Designing a nanobody against an acylphosphatase

The target is an acylphosphatase from Evansella: MVRYKGVVEGRVQGVGFRYFTKQLALEAELTGWVKNTPEGTVEFEVQGNRSAVRSFMRKIQQAKYPAKVTNLSLKNIHPLNNETKFKIIYT

The starting nanobody, numbered sequentially along its chain, is: QVQLVESGGGSVQPGESLRLSCQASGRPPIHQGWAWYRQAPGKQRELVARIWDMRMVIYGDSAWGRFTISRDNTRNTVYLQMTSLNVEDTAVYYCNGTKPVNWAQRNFMYYWGRGTQVTVSS

A model of the two together, with the target as the first chain:
């Protein structure tokens, strides 16, 4: 069980990227959240099996037009207990 | 035989910035990835940042939000841009390069530089 915080840079807001991210997480049985930031990036936390999380991080860089990921920054963080969903956070 | 040479270290005041560079010489070139580590007096060496051949980067706790790692494959060079430096960033910074020895078994050769001193003091 591993958890990562990530920040995604590129053309990633207003292009369906958060739904793409959620779909990838659900397919891999991962939990966490994804949100747009005021800075124009997308921030997420993702948790689950080490291999599944690694695959998720590779796949989000492959988002298709009109989305384009130019950078993915990651930090390992402490896992949460009893997280069961992957949510889009609207602010 | 690969040699890594760090540069860009020095003394600065809190809040200032430095850019470290590390260039590999010799053959074969670094292909797999690069990292920066640091070691302060009396402490264990810790990861500062790691970068692979794509733009996927992992930062250590101390670097998150302040430091940026980047690479230039044409110059076989890795960089560390450090901003908002504080006294706790005082350490010897080491460049690390990774080359596969046997990719089927995920066996890698690690190359280390001699380090460059960064000192942050008021």
């Amino acid at each position: 069980m591993v958890r990562y915080k990530g920040v995604v840079e590129g053309r990633v807001q207003g292009v369906g990227f958060r739904y793409f991210t959620k779909q990838l997480a659900l397919e891999a049985e991962l939990t966490g959240w994804v949100k747009n930031t005021p800075e124009g990036t997308v921030e997420f936390e993702v948790q689950g099996n080490r291999s599944a999380v690694r695959s998720f991080m590779r796949k989000i860089q492959q988002a298709k037009y009109p989305a384009k990921v130019t950078n993915l920054s990651l930090k390992n963080i402490h896992p949460l207990n009893n997280e069961t969903k992957f949510k889009i956070i609207y602010t | 035989q690969v040699q890594l040479v760090e540069s860009g270290g020095g003394s600065v005041q809190p809040g200032e910035s430095l850019r470290l560079s590390c260039q590999a010489s010799g053959r074969p070139p670094i292909h797999q990835g690069w990292a920066w580590y640091r070691q302060a007096p009396g402490k264990q060496r810790e990861l500062v940042a790691r970068i692979w051949d794509m733009r996927m980067v992992i930062y250590g706790d101390s670097a998150w939000g302040r430091f940026t790692i980047s690479r230039d494959n044409t110059r076989n060079t890795v960089y560390l841009q450090m901003t908002s430096l504080n006294v706790e960033d005082t350490a010897v910074y080491y460049c690390n390069g990774t080359k596969p020895v046997n990719w089927a078994q995920r066996n890698f050769m690690y190359y280390w530089g001699r380090g460059t001193q960064v000192t942050v003091s008021s």

The structures and binding effects described here may be plausible, but all are computed, not measured.

What does I58T do in the nanobody's CDR2? It is predicted to diminish binding sharply. I58 packs against the target's L74, whereas the threonine variant has no reliable bound structure. A smaller, more polar side chain probably covers that leucine poorly. The starting design remains the parent, the best design so far, on which each new variant is built.

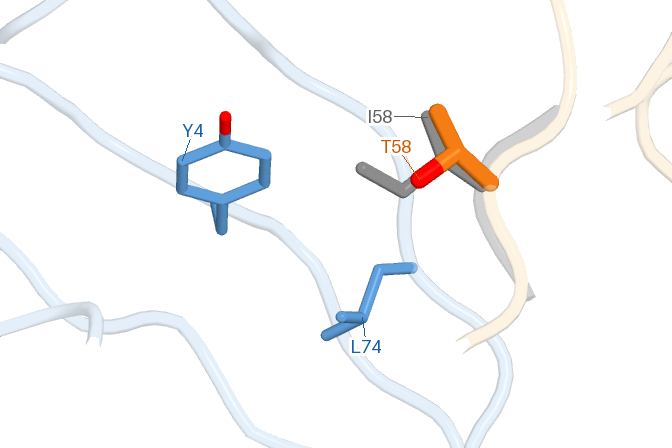
I58T laid onto the parent's pose near target Y4 and L74, with the old side chain gray, the new one orange and target residues blue. Only one of the repeated predictions is pictured each time, with dashes for its possible hydrogen bonds; the text follows the consensus of the predictions, so the two can differ.

How does V57P/Y59Q, also in CDR2, compare? The predicted effect is strongly negative. In the parent, V57 forms backbone-to-backbone hydrogen bonds with the target's L72 and L74, and Y59 continues this pairing of strands at L74. The variant cannot be placed with confidence. Proline lacks a backbone NH and could break the pairing, though the glutamine may share the blame.

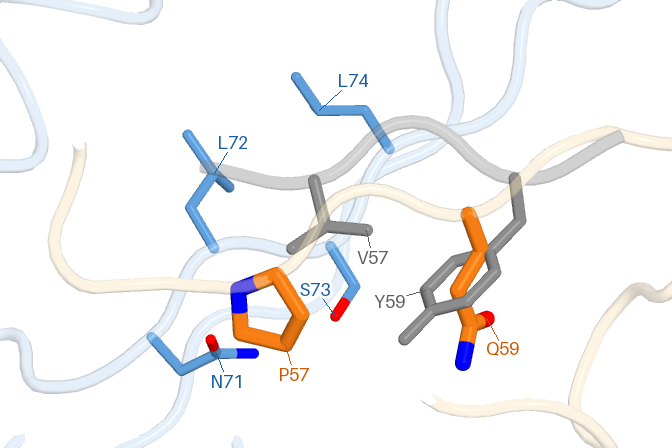
V57P/Y59Q laid onto the parent's pose beside target N71, L72, S73 and L74.

What follows from M56I/R106P, spanning CDR2 and CDR3? Predicted binding is about unchanged. M56 rests on the target's L72 and L74, while isoleucine rests on Q61 in the helix. Proline removes a positive charge near the target's R54, and the binder's W103 now packs against that arginine. Gains and losses may cancel, and the parent stays.

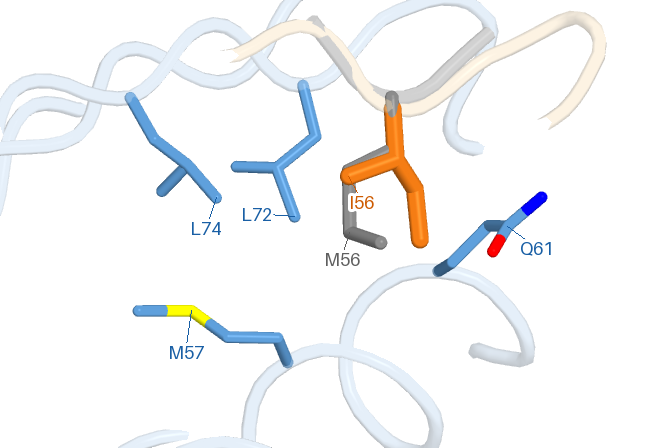
M56I with target M57, Q61, L72 and L74.

Does R55K/Y59F make a difference? It is computed to be roughly neutral and is not kept. Lysine retains the backbone bond to the target's L72, adding a hydrogen bond to the V69 backbone and packing on T70. Phenylalanine keeps the pairing with target L74 and lies against S73. These conservative changes preserve charge and ring, but the added contacts bring no evident gain.

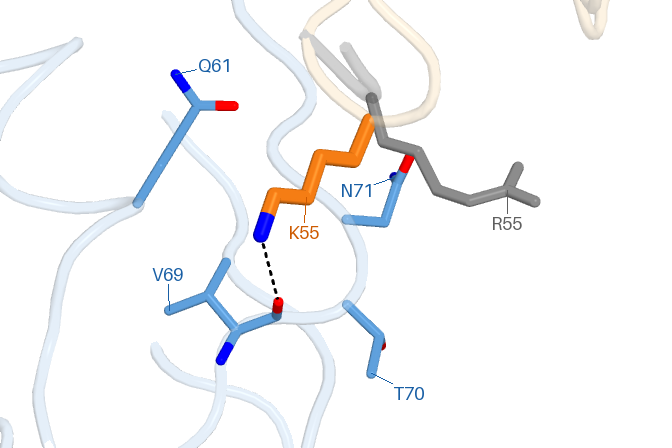
R55K with target Q61, V69, T70 and N71.

What about Y59R alone? This change is expected to hurt badly. Tyrosine's backbone bonds to the target's L74, but with arginine no dependable complex emerges. Arginine can make the same backbone bond in principle, so the side chain seems to matter. A ring may support the strand better than a flexible positive group.

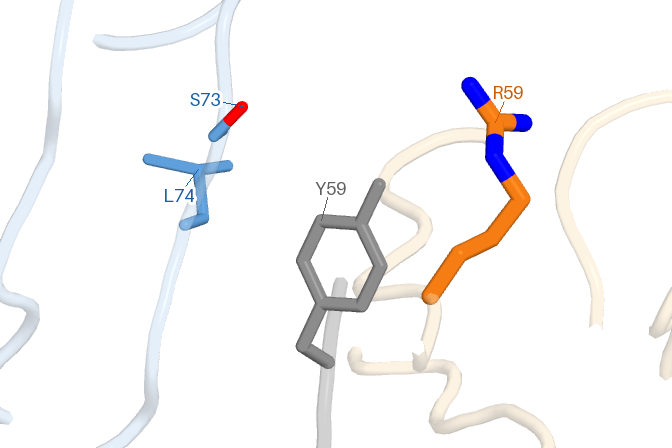
Y59R beside target S73 and L74.

How does V57S/N102L fare? It is predicted to bind more tightly and becomes the parent. Serine keeps valine's backbone bonds to the target's L72 and L74, and neither asparagine nor leucine at CDR3 position 102 touches the target consistently. These contacts do not explain the gain, and neither change can be credited alone.

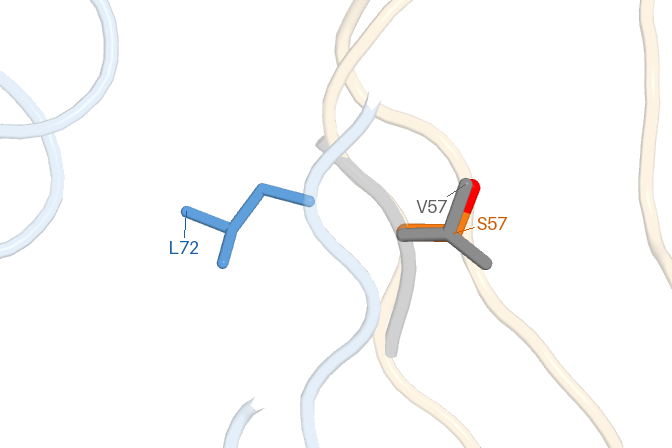
V57S beside target L72.

What happens with S57N/Y59R? The pair is computed to be highly unfavorable. The parent pairs with the target's L72 and L74 and lays Y59 against S73, but the variant has no trustworthy binding mode. Y59R was enough to do this in the earlier parent, so little can be concluded about asparagine.

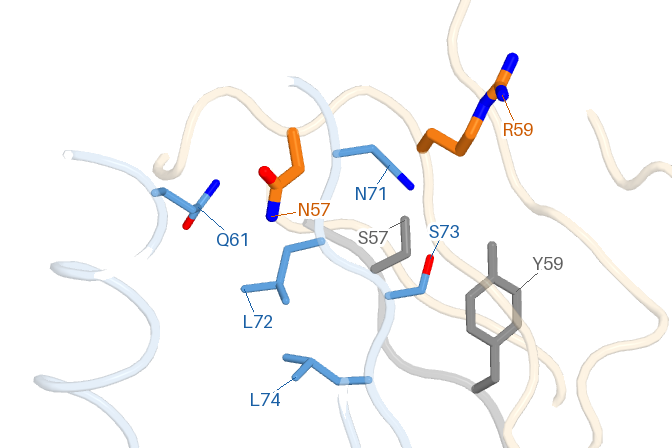
S57N/Y59R laid onto the parent's pose near target Q61, N71, L72, S73 and L74.

What is the effect of S57G? The variant is predicted to bind more weakly. Glycine keeps the backbone bonds to the target's L72 and L74, so lost contacts are not the explanation. Its flexibility may make the strand more costly to hold in place.

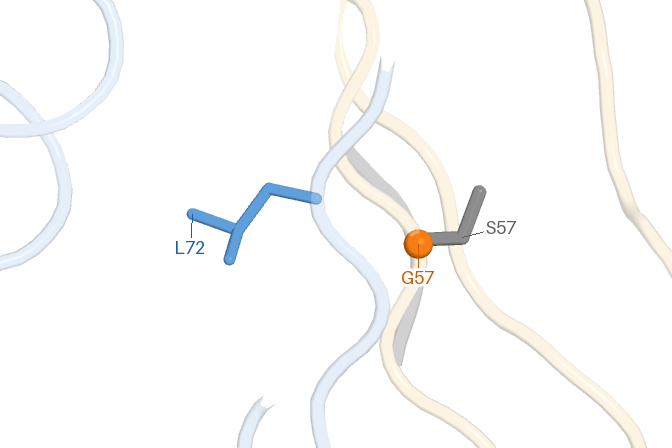
S57G beside target L72.

How does M56N affect binding? It is expected to hurt severely. In this parent, methionine lies across the target's Q61, L72 and L74, between helix and strand. With asparagine the binder finds no convincing position. A short polar amide is probably a poor partner for the leucines.

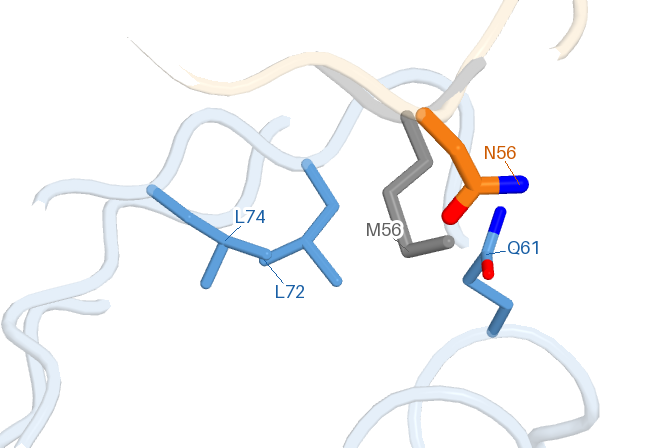
M56N laid onto the parent's pose near target Q61, L72 and L74.

What does I58L bring? It is predicted to boost binding and is carried forward. Isoleucine packs on the target's Y4 and L74, and leucine keeps these contacts while also reaching K75. The two side chains are equal in size and both hydrophobic, so the gain likely comes from shape, with leucine branching farther from the backbone.

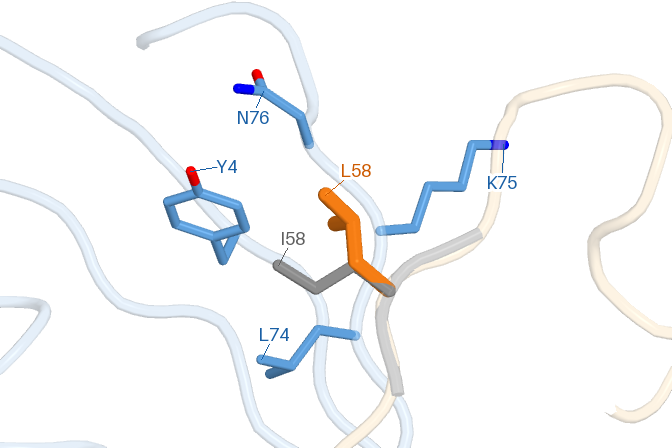
I58L with target Y4, L74, K75 and N76.

Where does S57R leave the design? The predicted effect is negative. Arginine keeps the strand pairing and adds a hydrogen bond to the target's N71, but the salt bridge between the binder's framework D61 and the target's K75 disappears. The new bond may not repay the cost of fixing a long, charged side chain in place.

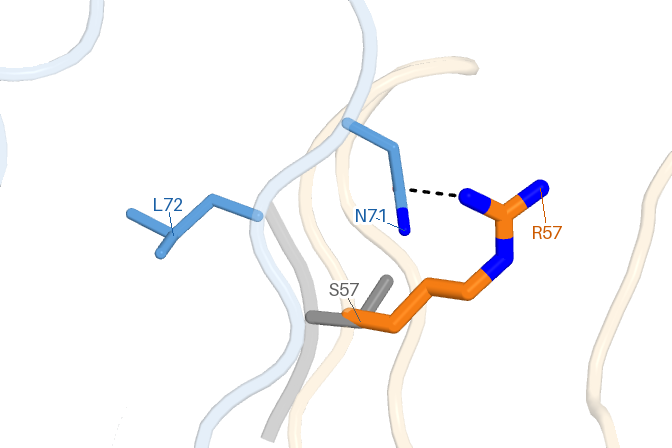
S57R with target N71 and L72.

What comes of D53S/Y59F in CDR2? It is predicted to diminish binding. D53 only grazes the target's Q61, and serine makes no lasting contact. Phenylalanine matches tyrosine's contacts with target S73 and L74. Y59F appeared earlier in a neutral pair, which casts some suspicion on losing the aspartate, but neither change is isolated.

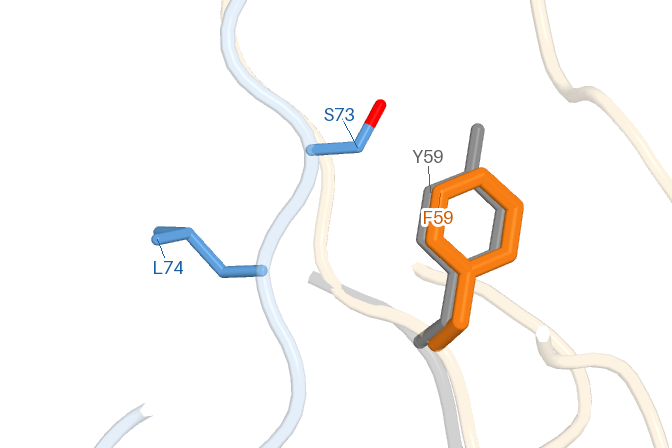
Y59F beside target S73 and L74.

How does M56I/W103L compare with the parent? It is expected to help and becomes the new parent. Isoleucine retains the target's Q61 and L72 but gives up L74. In CDR3, where W103 had no stable contact, leucine packs on target Y4 and L74 and makes a backbone hydrogen bond to R50. The binder's D61 loses its salt bridge, which thus seems dispensable. M56I was part of a neutral pair before, so the leucine is a plausible source of the gain, though the two may cooperate.

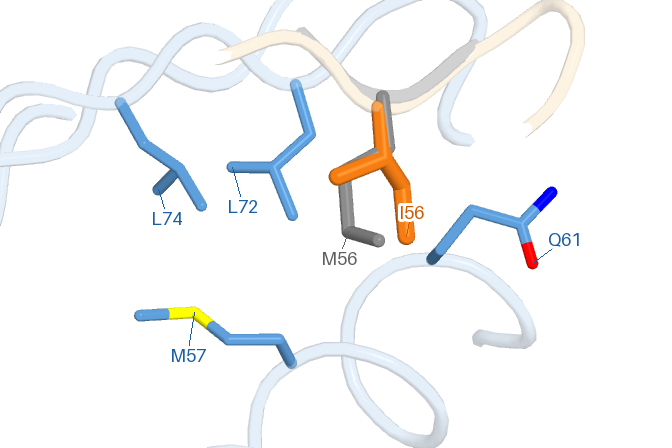
M56I with target M57, Q61, L72 and L74.

What does I56T/L58Y do? It is computed to be strongly unfavorable. Threonine trades packing on the target's Q61 and L72 for a hydrogen bond to Q61. Tyrosine keeps leucine's partners and extends to target N76, and the D61 salt bridge returns. However, the binder's L102 loses a backbone bond to target R54, and L103 leaves Y4. The larger ring may crowd CDR3, threonine may cover L72 poorly, or both.

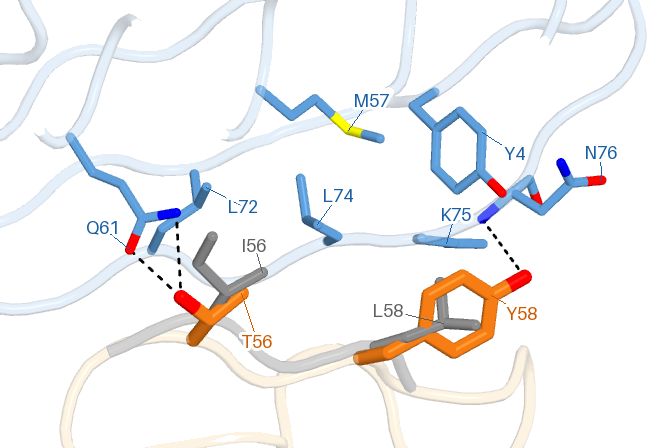
I56T/L58Y with target Y4, M57, Q61, L72, L74, K75 and N76.

And R55G/S57K? This variant is predicted to bind more weakly. R55, although near the target's positive K68, packs on Q61 and T70 and bonds to the backbones of V69 and L72. Glycine merely brushes Q61 and L72. Lysine keeps the strand pairing and, like arginine earlier, hydrogen bonds to target N71. Meanwhile the binder's L102 lets go of R54, and L103 of Y4. These losses probably outweigh the new bond, though either change could contribute.

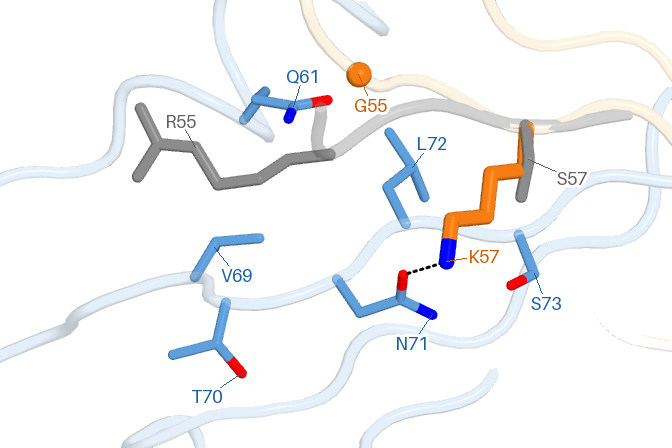
R55G/S57K with target Q61, V69, T70, N71, L72 and S73.

What is the result of L58N/Y59L? The predicted effect is sharply negative. In the parent, L58 covers the target's Y4, L74 and K75, while Y59 lies on S73 and pairs with L74. The variant yields no credible complex. A polar residue at 58 and the loss of the ring at 59 both echo earlier setbacks, and either could be responsible.

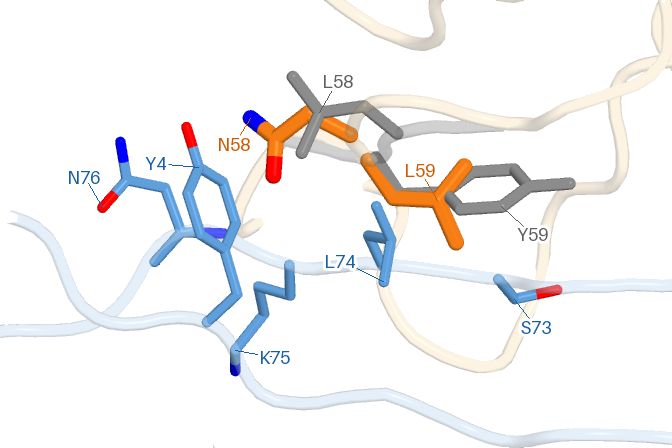
L58N/Y59L laid onto the parent's pose near target Y4, S73, L74, K75 and N76.

The best design overall carries M56I/S57/L58 in CDR2 and L102/L103 in CDR3, from the combined changes M56I/V57S/I58L/N102L/W103L. It has a confidently modelled interface and is predicted to bind far more tightly than the start: QVQLVESGGGSVQPGESLRLSCQASGRPPIHQGWAWYRQAPGKQRELVARIWDMRISLYGDSAWGRFTISRDNTRNTVYLQMTSLNVEDTAVYYCNGTKPVLLAQRNFMYYWGRGTQVTVSS

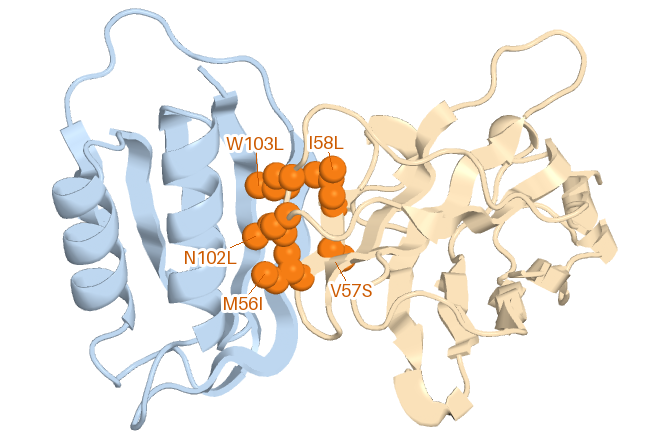
The final complex, with the target pale blue, the binder pale orange and side chains that differ from the start as orange spheres.

For this target, the predictions favor a CDR2 strand whose positions 55, 57 and 59 pair with the backbone at target L72 and L74. They favor a long side chain, arginine or perhaps lysine, at 55, methionine or isoleucine at 56, serine at 57, leucine at 58 and an aromatic ring at 59. Framework W64, never varied, covers target K5, V7 and S73 through K75. In CDR3, V101 and L102 rest on target R54, Q105 rests on R50, and leucine at 103 joins L58 over Y4 and L74.

The predictions argue against small polar residues at 56 or 58, glycine or long positive side chains at 57, and arginine at 59. Proline at 57, glycine at 55 and tyrosine at 58 are also suspect, though each was tried only alongside another change. An extra hydrogen bond or salt bridge appears to be worth less here than an intact strand pairing flanked by well-fitted hydrophobic side chains.